The starting design was a 121-residue nanobody (VHH) modelled against a DUF1871 domain-containing protein from Bacillaceae. It sat across a surface of helices and loops, with CDR3 reaching the helices while all three CDRs and part of the framework gathered around a methionine-bearing loop. All structures and binding effects described here, however plausible, were computed rather than measured.

Target sequence: MEGSSSVSMQRKKEIVNKIINDWDPMGLIAMGAREDRYIVEIEQIVDGLYQTDTVDEFAARIKLCLDYSFSTDFSSITCLQVAVLIWEEVNE

Starting nanobody: QVQLVESGGGVVQPGRSLRLSCAASGFTAGIMAMGWYRQAPGKQRELVARIIIANGITNYADSVKGRFTISRDNSKNTMYLQMNSLKPEDTAVYYCAALQNLSIFKKKVHWGQGTQVTVSS

Residues were numbered sequentially along each chain, not by an antibody scheme. Binder M32 and I52 lay against target M26, while binder Y37, R50 and L99 surrounded target M31, whose backbone also hydrogen-bonded to Y37. In CDR3, I104, F105 and K107 met the region around target W23, and in CDR2, N55 reached the backbone of target F70. Each variant was built on and compared with the baseline, the best design up to that point. All mutations were in the binder.

The first variant, N55I with L99S, was strongly disfavored by the calculation. N55 had hydrogen-bonded to the backbone of target F70, and L99 had covered target G27 and M31. An isoleucine side chain cannot make that bond, and serine offers little nonpolar surface. Either loss could explain why no reliable bound arrangement emerged.

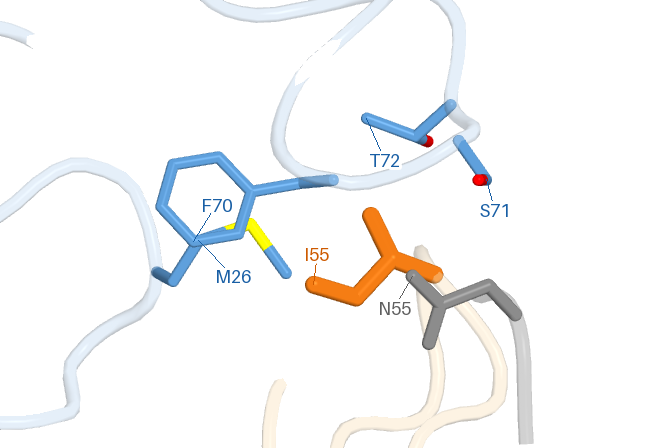
N55I laid onto the baseline pose near target M26, F70, S71 and T72, with the old side chain gray, the new one orange and target residues blue. Only one of the repeated predictions is pictured each time, with dashes for its possible hydrogen bonds; the text goes by what most predictions agree on, which may be fewer bonds.

A97V together with K107L was predicted to weaken binding greatly. In CDR3, A97 had only grazed target M31, whereas K107 had hydrogen-bonded to the backbone of target W23 and D24 and rested against D24 and G27. The variant could not be placed with confidence. Leucine's lack of a side-chain donor was a likely cause, although the mutations were not separated.

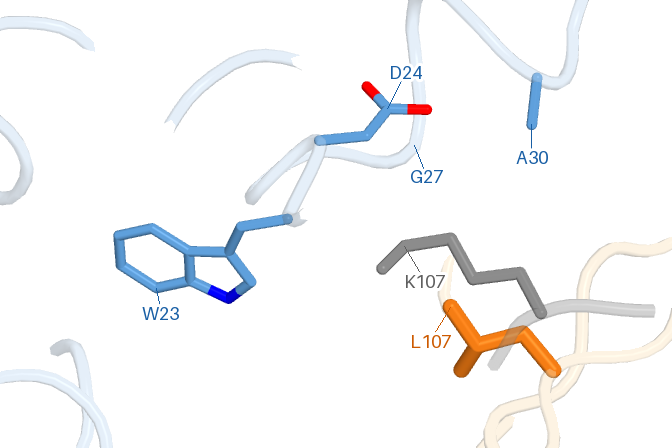
K107L laid onto the baseline pose beside target W23, D24, G27 and A30.

K107Y alone was also heavily disfavored, leaving no dependable model of the complex. Tyrosine can donate a hydrogen bond, but its rigid, neutral ring probably could not reproduce the way lysine's flexible, charged side chain approached the backbone of target W23 and D24.

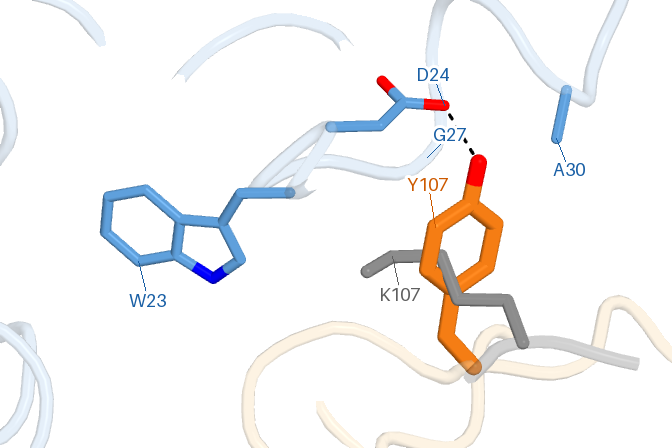
K107Y with target W23, D24, G27 and A30.

Combining A54G in CDR2 with S103G in CDR3 left predicted binding about the same, and the baseline was kept. Glycine gave up the faint contact of A54 with target T72, and position 103 had no consistent target partner before or after. Binder I104 shifted from target V82 to Q81. Neither of the removed side chains appeared to contribute much.

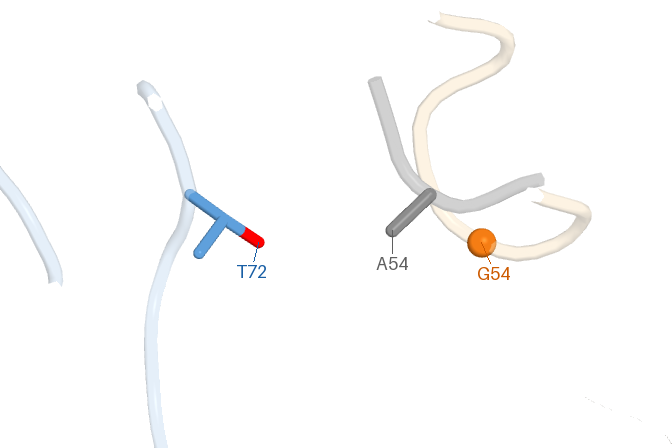
A54G beside target T72.

The calculation strongly disfavored F105S. This CDR3 phenylalanine had lain against target D22, W23 and L85, spanning helical segments far apart in sequence. With serine, the nanobody had no well-defined position, suggesting that a small polar group could not replace the ring on this largely hydrophobic patch.

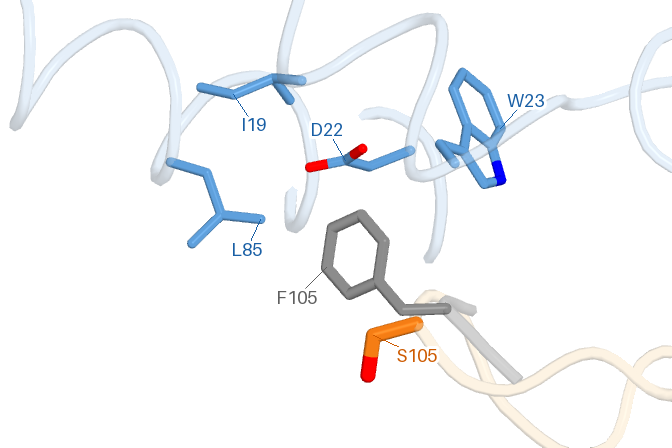
F105S with target I19, D22, W23 and L85.

For G35D with K107G, the prediction was much weaker binding, and no credible complex was obtained. G35 in CDR1 had been at the edge of contact with target M31, so aspartate would bring a charge close to a nonpolar side chain. Glycine at 107 removed the group that had bonded to the backbone of target W23 and D24. Both changes may have contributed.

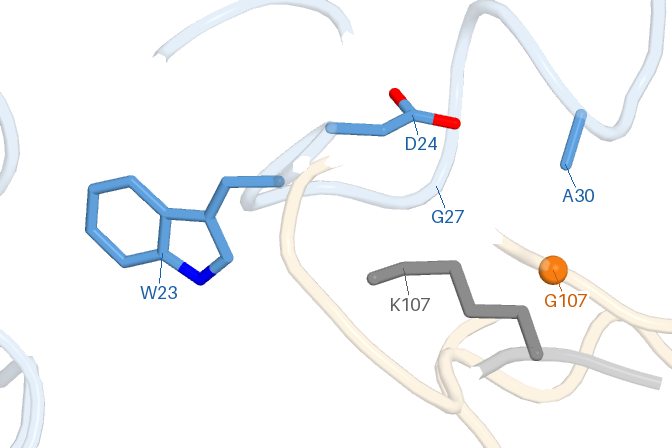
K107G laid onto the baseline pose near target W23, D24, G27 and A30.

V109I, in CDR3, was predicted to strengthen binding greatly and became the new baseline. Like valine, isoleucine only brushed target A30, so the local contact did not explain the gain. Elsewhere, binder A33 came against target M31, binder I104 gained target Q81, and binder I52 moved from target M26 to L28. The extra carbon may have acted indirectly, by adjusting how the nanobody was seated.

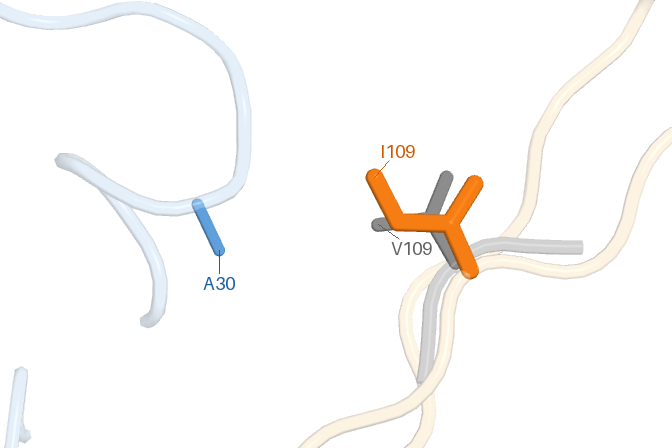
V109I beside target A30.

On this background, I52R with F105V was strongly disfavored. I52 had rested on target L28, and F105 on target I19, D22, W23 and L85, but the variant's placement was uncertain. Arginine introduced a long, charged side chain beside a hydrophobic stretch of the target, while valine, though nonpolar, lacked the reach of phenylalanine. Their shares of the loss could not be distinguished.

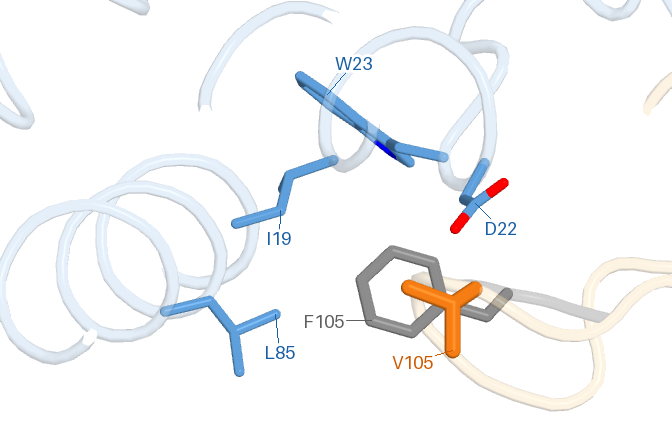
F105V with target I19, D22, W23 and L85.

N55H was predicted to weaken binding. Histidine exchanged the asparagine's hydrogen bond to the backbone of target F70 for a hydrogen bond and packing with target T72. Meanwhile, binder A33 lost target M31 and binder I104 lost target Q81. The larger ring found a partner of its own, but apparently at a cost to the fit across the rest of the interface.

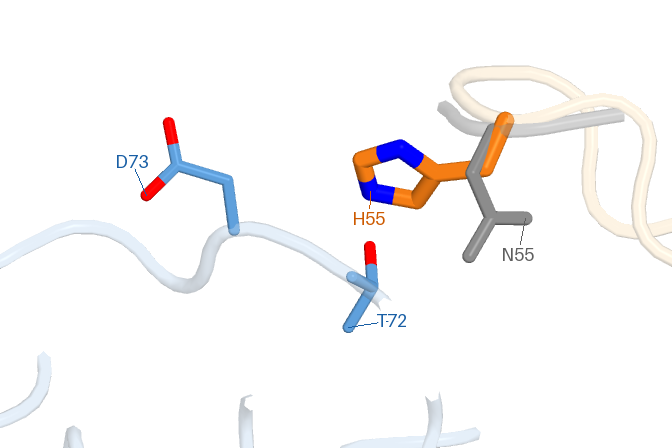
N55H near target T72 and D73, with the baseline laid onto the variant's pose.

K107Q brought a large loss in predicted binding and gave no trustworthy bound structure. Glutamine is flexible and can donate hydrogen bonds, but it is shorter than lysine and uncharged. Taken with K107Y, this suggested that the backbone of target W23 and D24 was best served by a positive group on a long, slender side chain.

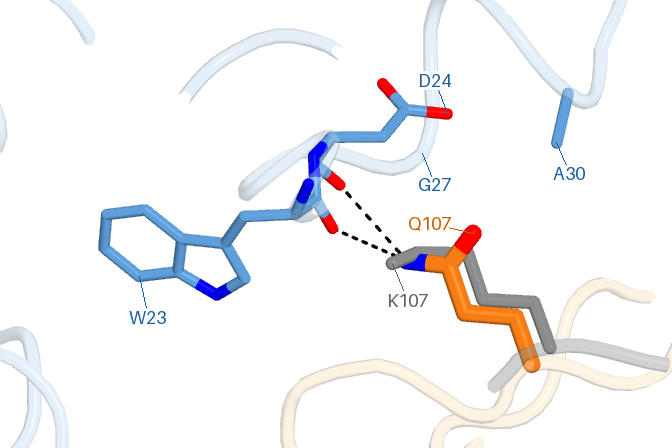
K107Q with target W23, D24, G27 and A30.

Pairing G35D with L99I was sharply disfavored by the calculation. In the baseline, L99 covered target G27, A30 and M31, with binder G35 just touching that methionine; the variant's contacts could not be assigned. Aspartate may again have been unwelcome there, and isoleucine, which branches closer to the backbone than leucine, may also have fitted the target loop less well.

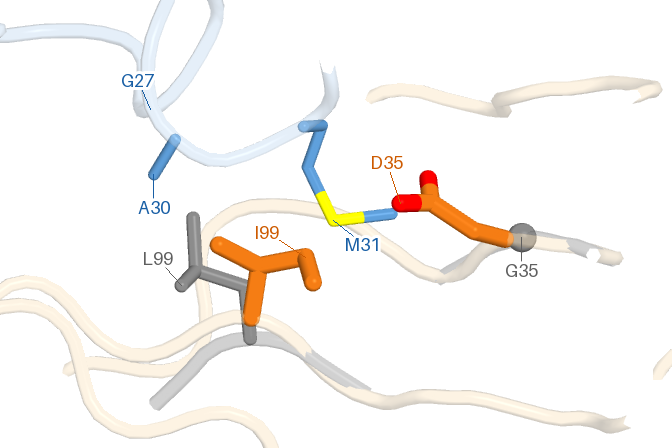
L99I and G35D laid onto the baseline pose near target G27, A30 and M31.

The variant carrying R50K and F105S was predicted to bind far more weakly. In CDR2, K50 kept the arginine's contact with target M31 and added a hydrogen bond to the backbone of target L28. S105, however, merely skimmed target D22, where phenylalanine had covered I19, D22, W23 and L85. Given the earlier result for F105S alone, the missing ring was the likelier cause, and the new bond did not compensate.

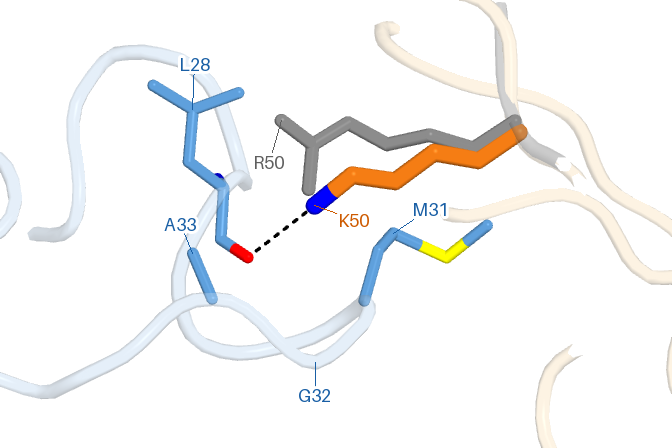
R50K with target L28, M31, G32 and A33.

G35F with I52L was strongly disfavored, and no convincing binding geometry was found. Leucine preserved the nonpolar character of I52, which had contacted target L28. Phenylalanine was the more drastic change, adding a large ring where glycine had only just reached target M31, but this pair alone could not show which mattered.

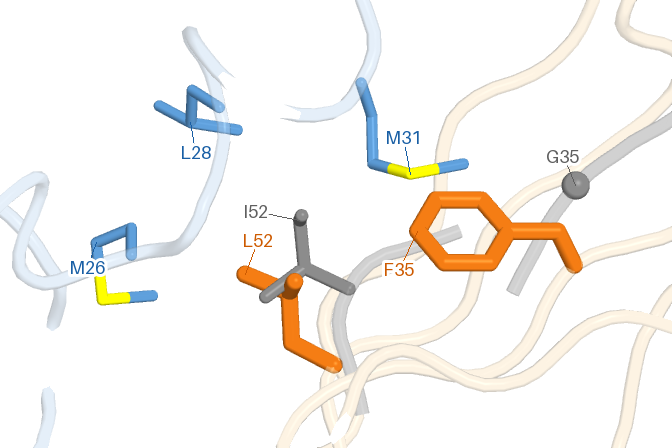
I52L and G35F with target M26, L28 and M31.

By itself, G35F was predicted to weaken binding severely, again leaving the complex unresolved. I52L was therefore not needed to account for the preceding loss. Along with the G35D variants, this suggested that glycine was useful for the room it left, either for target M31 or for the binder side chains around it.

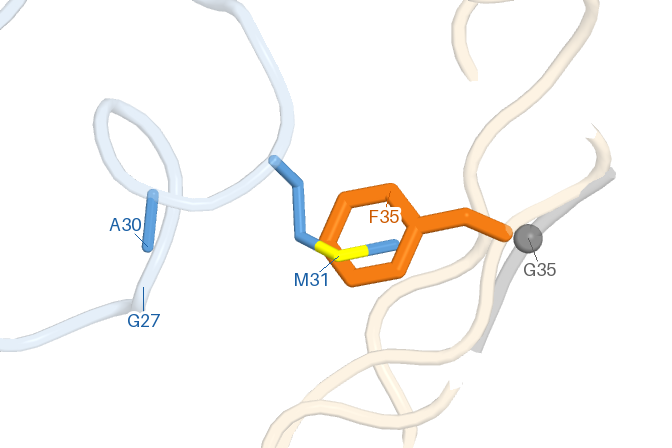
G35F laid onto the baseline pose beside target G27, A30 and M31.

M34W with I52N was favored by the calculation, and both mutations joined V109I in the baseline. In CDR1, W34 made only marginal contact with target M31, as methionine had. N52 lay against target M26 rather than L28, and binder R50 now packed against target L28 and hydrogen-bonded to the M26 backbone, although binder A33 lost target M31. The smaller, polar asparagine may have let R50 settle onto the loop, but tryptophan could also have reshaped the binder from within, and neither was tested alone.

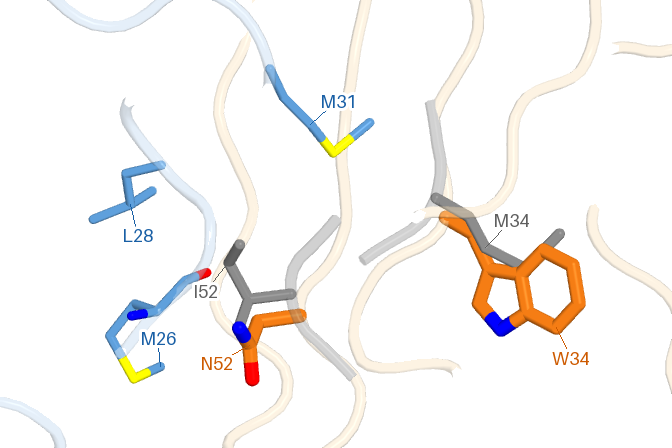
I52N and M34W with target M26, L28 and M31.

From the updated baseline, N52K caused a steep fall in predicted binding. Asparagine had sat against target M26, whereas the lysine variant could not be positioned reliably. A long, positive side chain may have been poorly suited to a site near both binder R50 and the nonpolar target M26 and L28, a reading consistent with the earlier I52R variant.

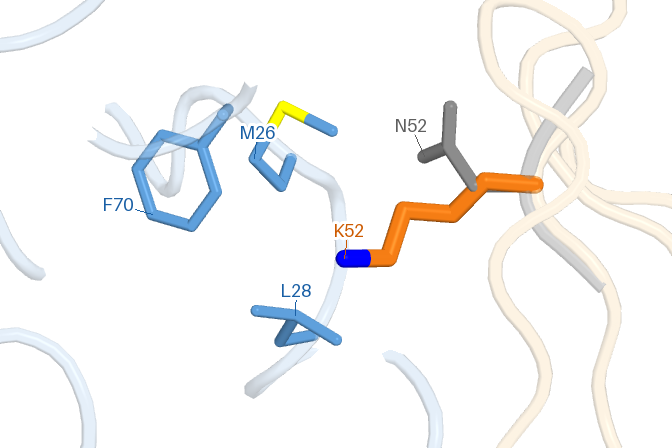
N52K laid onto the baseline pose near target M26, L28 and F70.

When N52K was accompanied by A54S, the calculation again strongly disfavored the variant, and its binding mode remained undefined. A54 had scarcely reached target T72, and a hydroxyl at that peripheral position evidently could not offset lysine at 52.

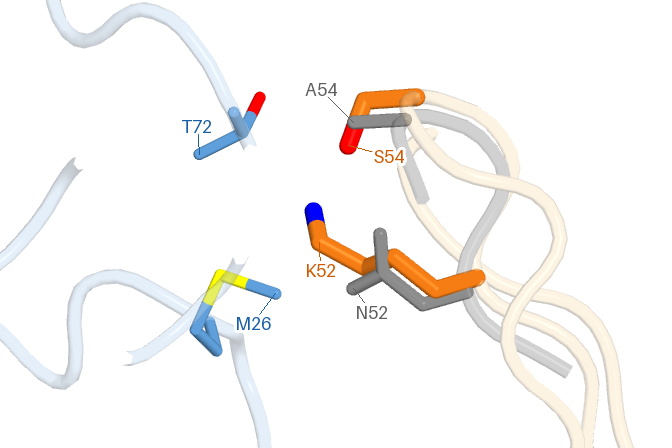
N52K and A54S with target M26 and T72.

N52Y with A54D was predicted to weaken binding. Y52 hydrogen-bonded to the backbone of target M26 and contacted both M26 and M31, while D54, like alanine, stayed at the fringe of target T72. However, binder R50 lost its own bond to the M26 backbone, binder Y37 its packing on target M31, and binder M32 its contact with target G27. Tyrosine seemed to gain contacts at its neighbors' expense, although a penalty from the aspartate could not be excluded.

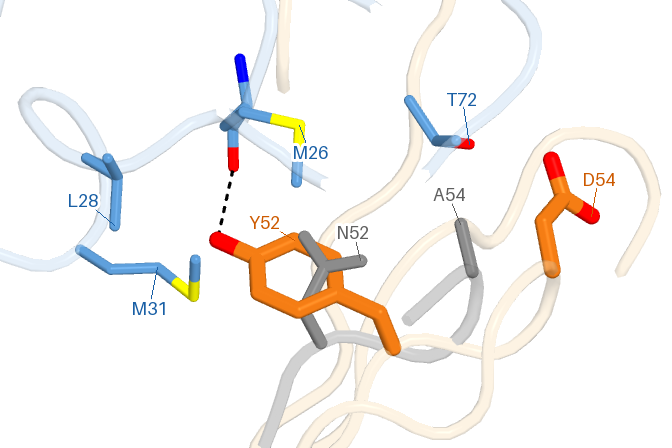
N52Y and A54D with target M26, L28, M31 and T72.

The best design overall carried M34W, I52N and V109I. It was predicted to bind much more strongly than the starting nanobody, and its interface was modelled with confidence.

Final nanobody: QVQLVESGGGVVQPGRSLRLSCAASGFTAGIMAWGWYRQAPGKQRELVARINIANGITNYADSVKGRFTISRDNSKNTMYLQMNSLKPEDTAVYYCAALQNLSIFKKKIHWGQGTQVTVSS

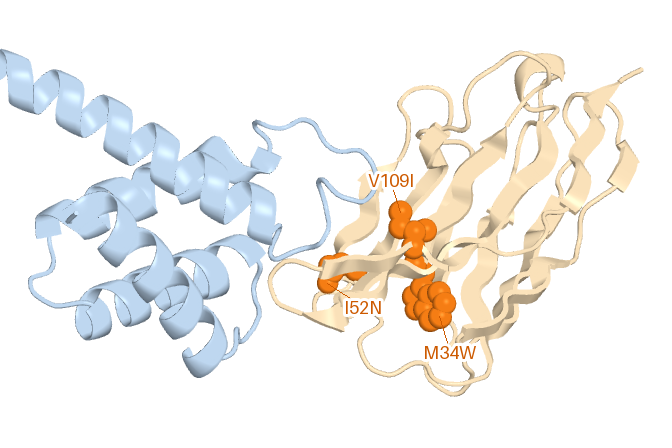
The whole final complex, with the target pale blue, the binder pale orange and the side chains that differ from the start as orange spheres.

Taken together, the predictions favored a binder that enclosed the nonpolar side chains of the target's M26 to M31 loop while hydrogen-bonding to its backbone. Binder Y37, L47, R50 and L99 surrounded target M31, binder M32 and N52 covered target M26, and Y37 and R50 supplied the backbone bonds. The target's helical patch around W23 was matched by hydrophobic CDR3 residues, I104 and especially the large aromatic F105. Lysine was preferred at binder position 107, facing the backbone of target W23 and D24, and asparagine at 55, facing that of target F70. Isoleucine at 109 was favored despite little direct contact, as was a compact asparagine at 52 when paired with tryptophan at 34.

The changes to avoid, by the same predictions, were adding a bulky or charged side chain at binder position 35, shrinking F105, replacing K107 and placing a positive charge at 52. Substitutions of L99 were disfavored too, though only tested alongside other mutations, whereas positions 54 and 103 tolerated glycine. A new hydrogen bond was not sufficient in itself: the variants that gained one through K50, Y52 or H55 also gave up established contacts, and each was predicted to bind more weakly.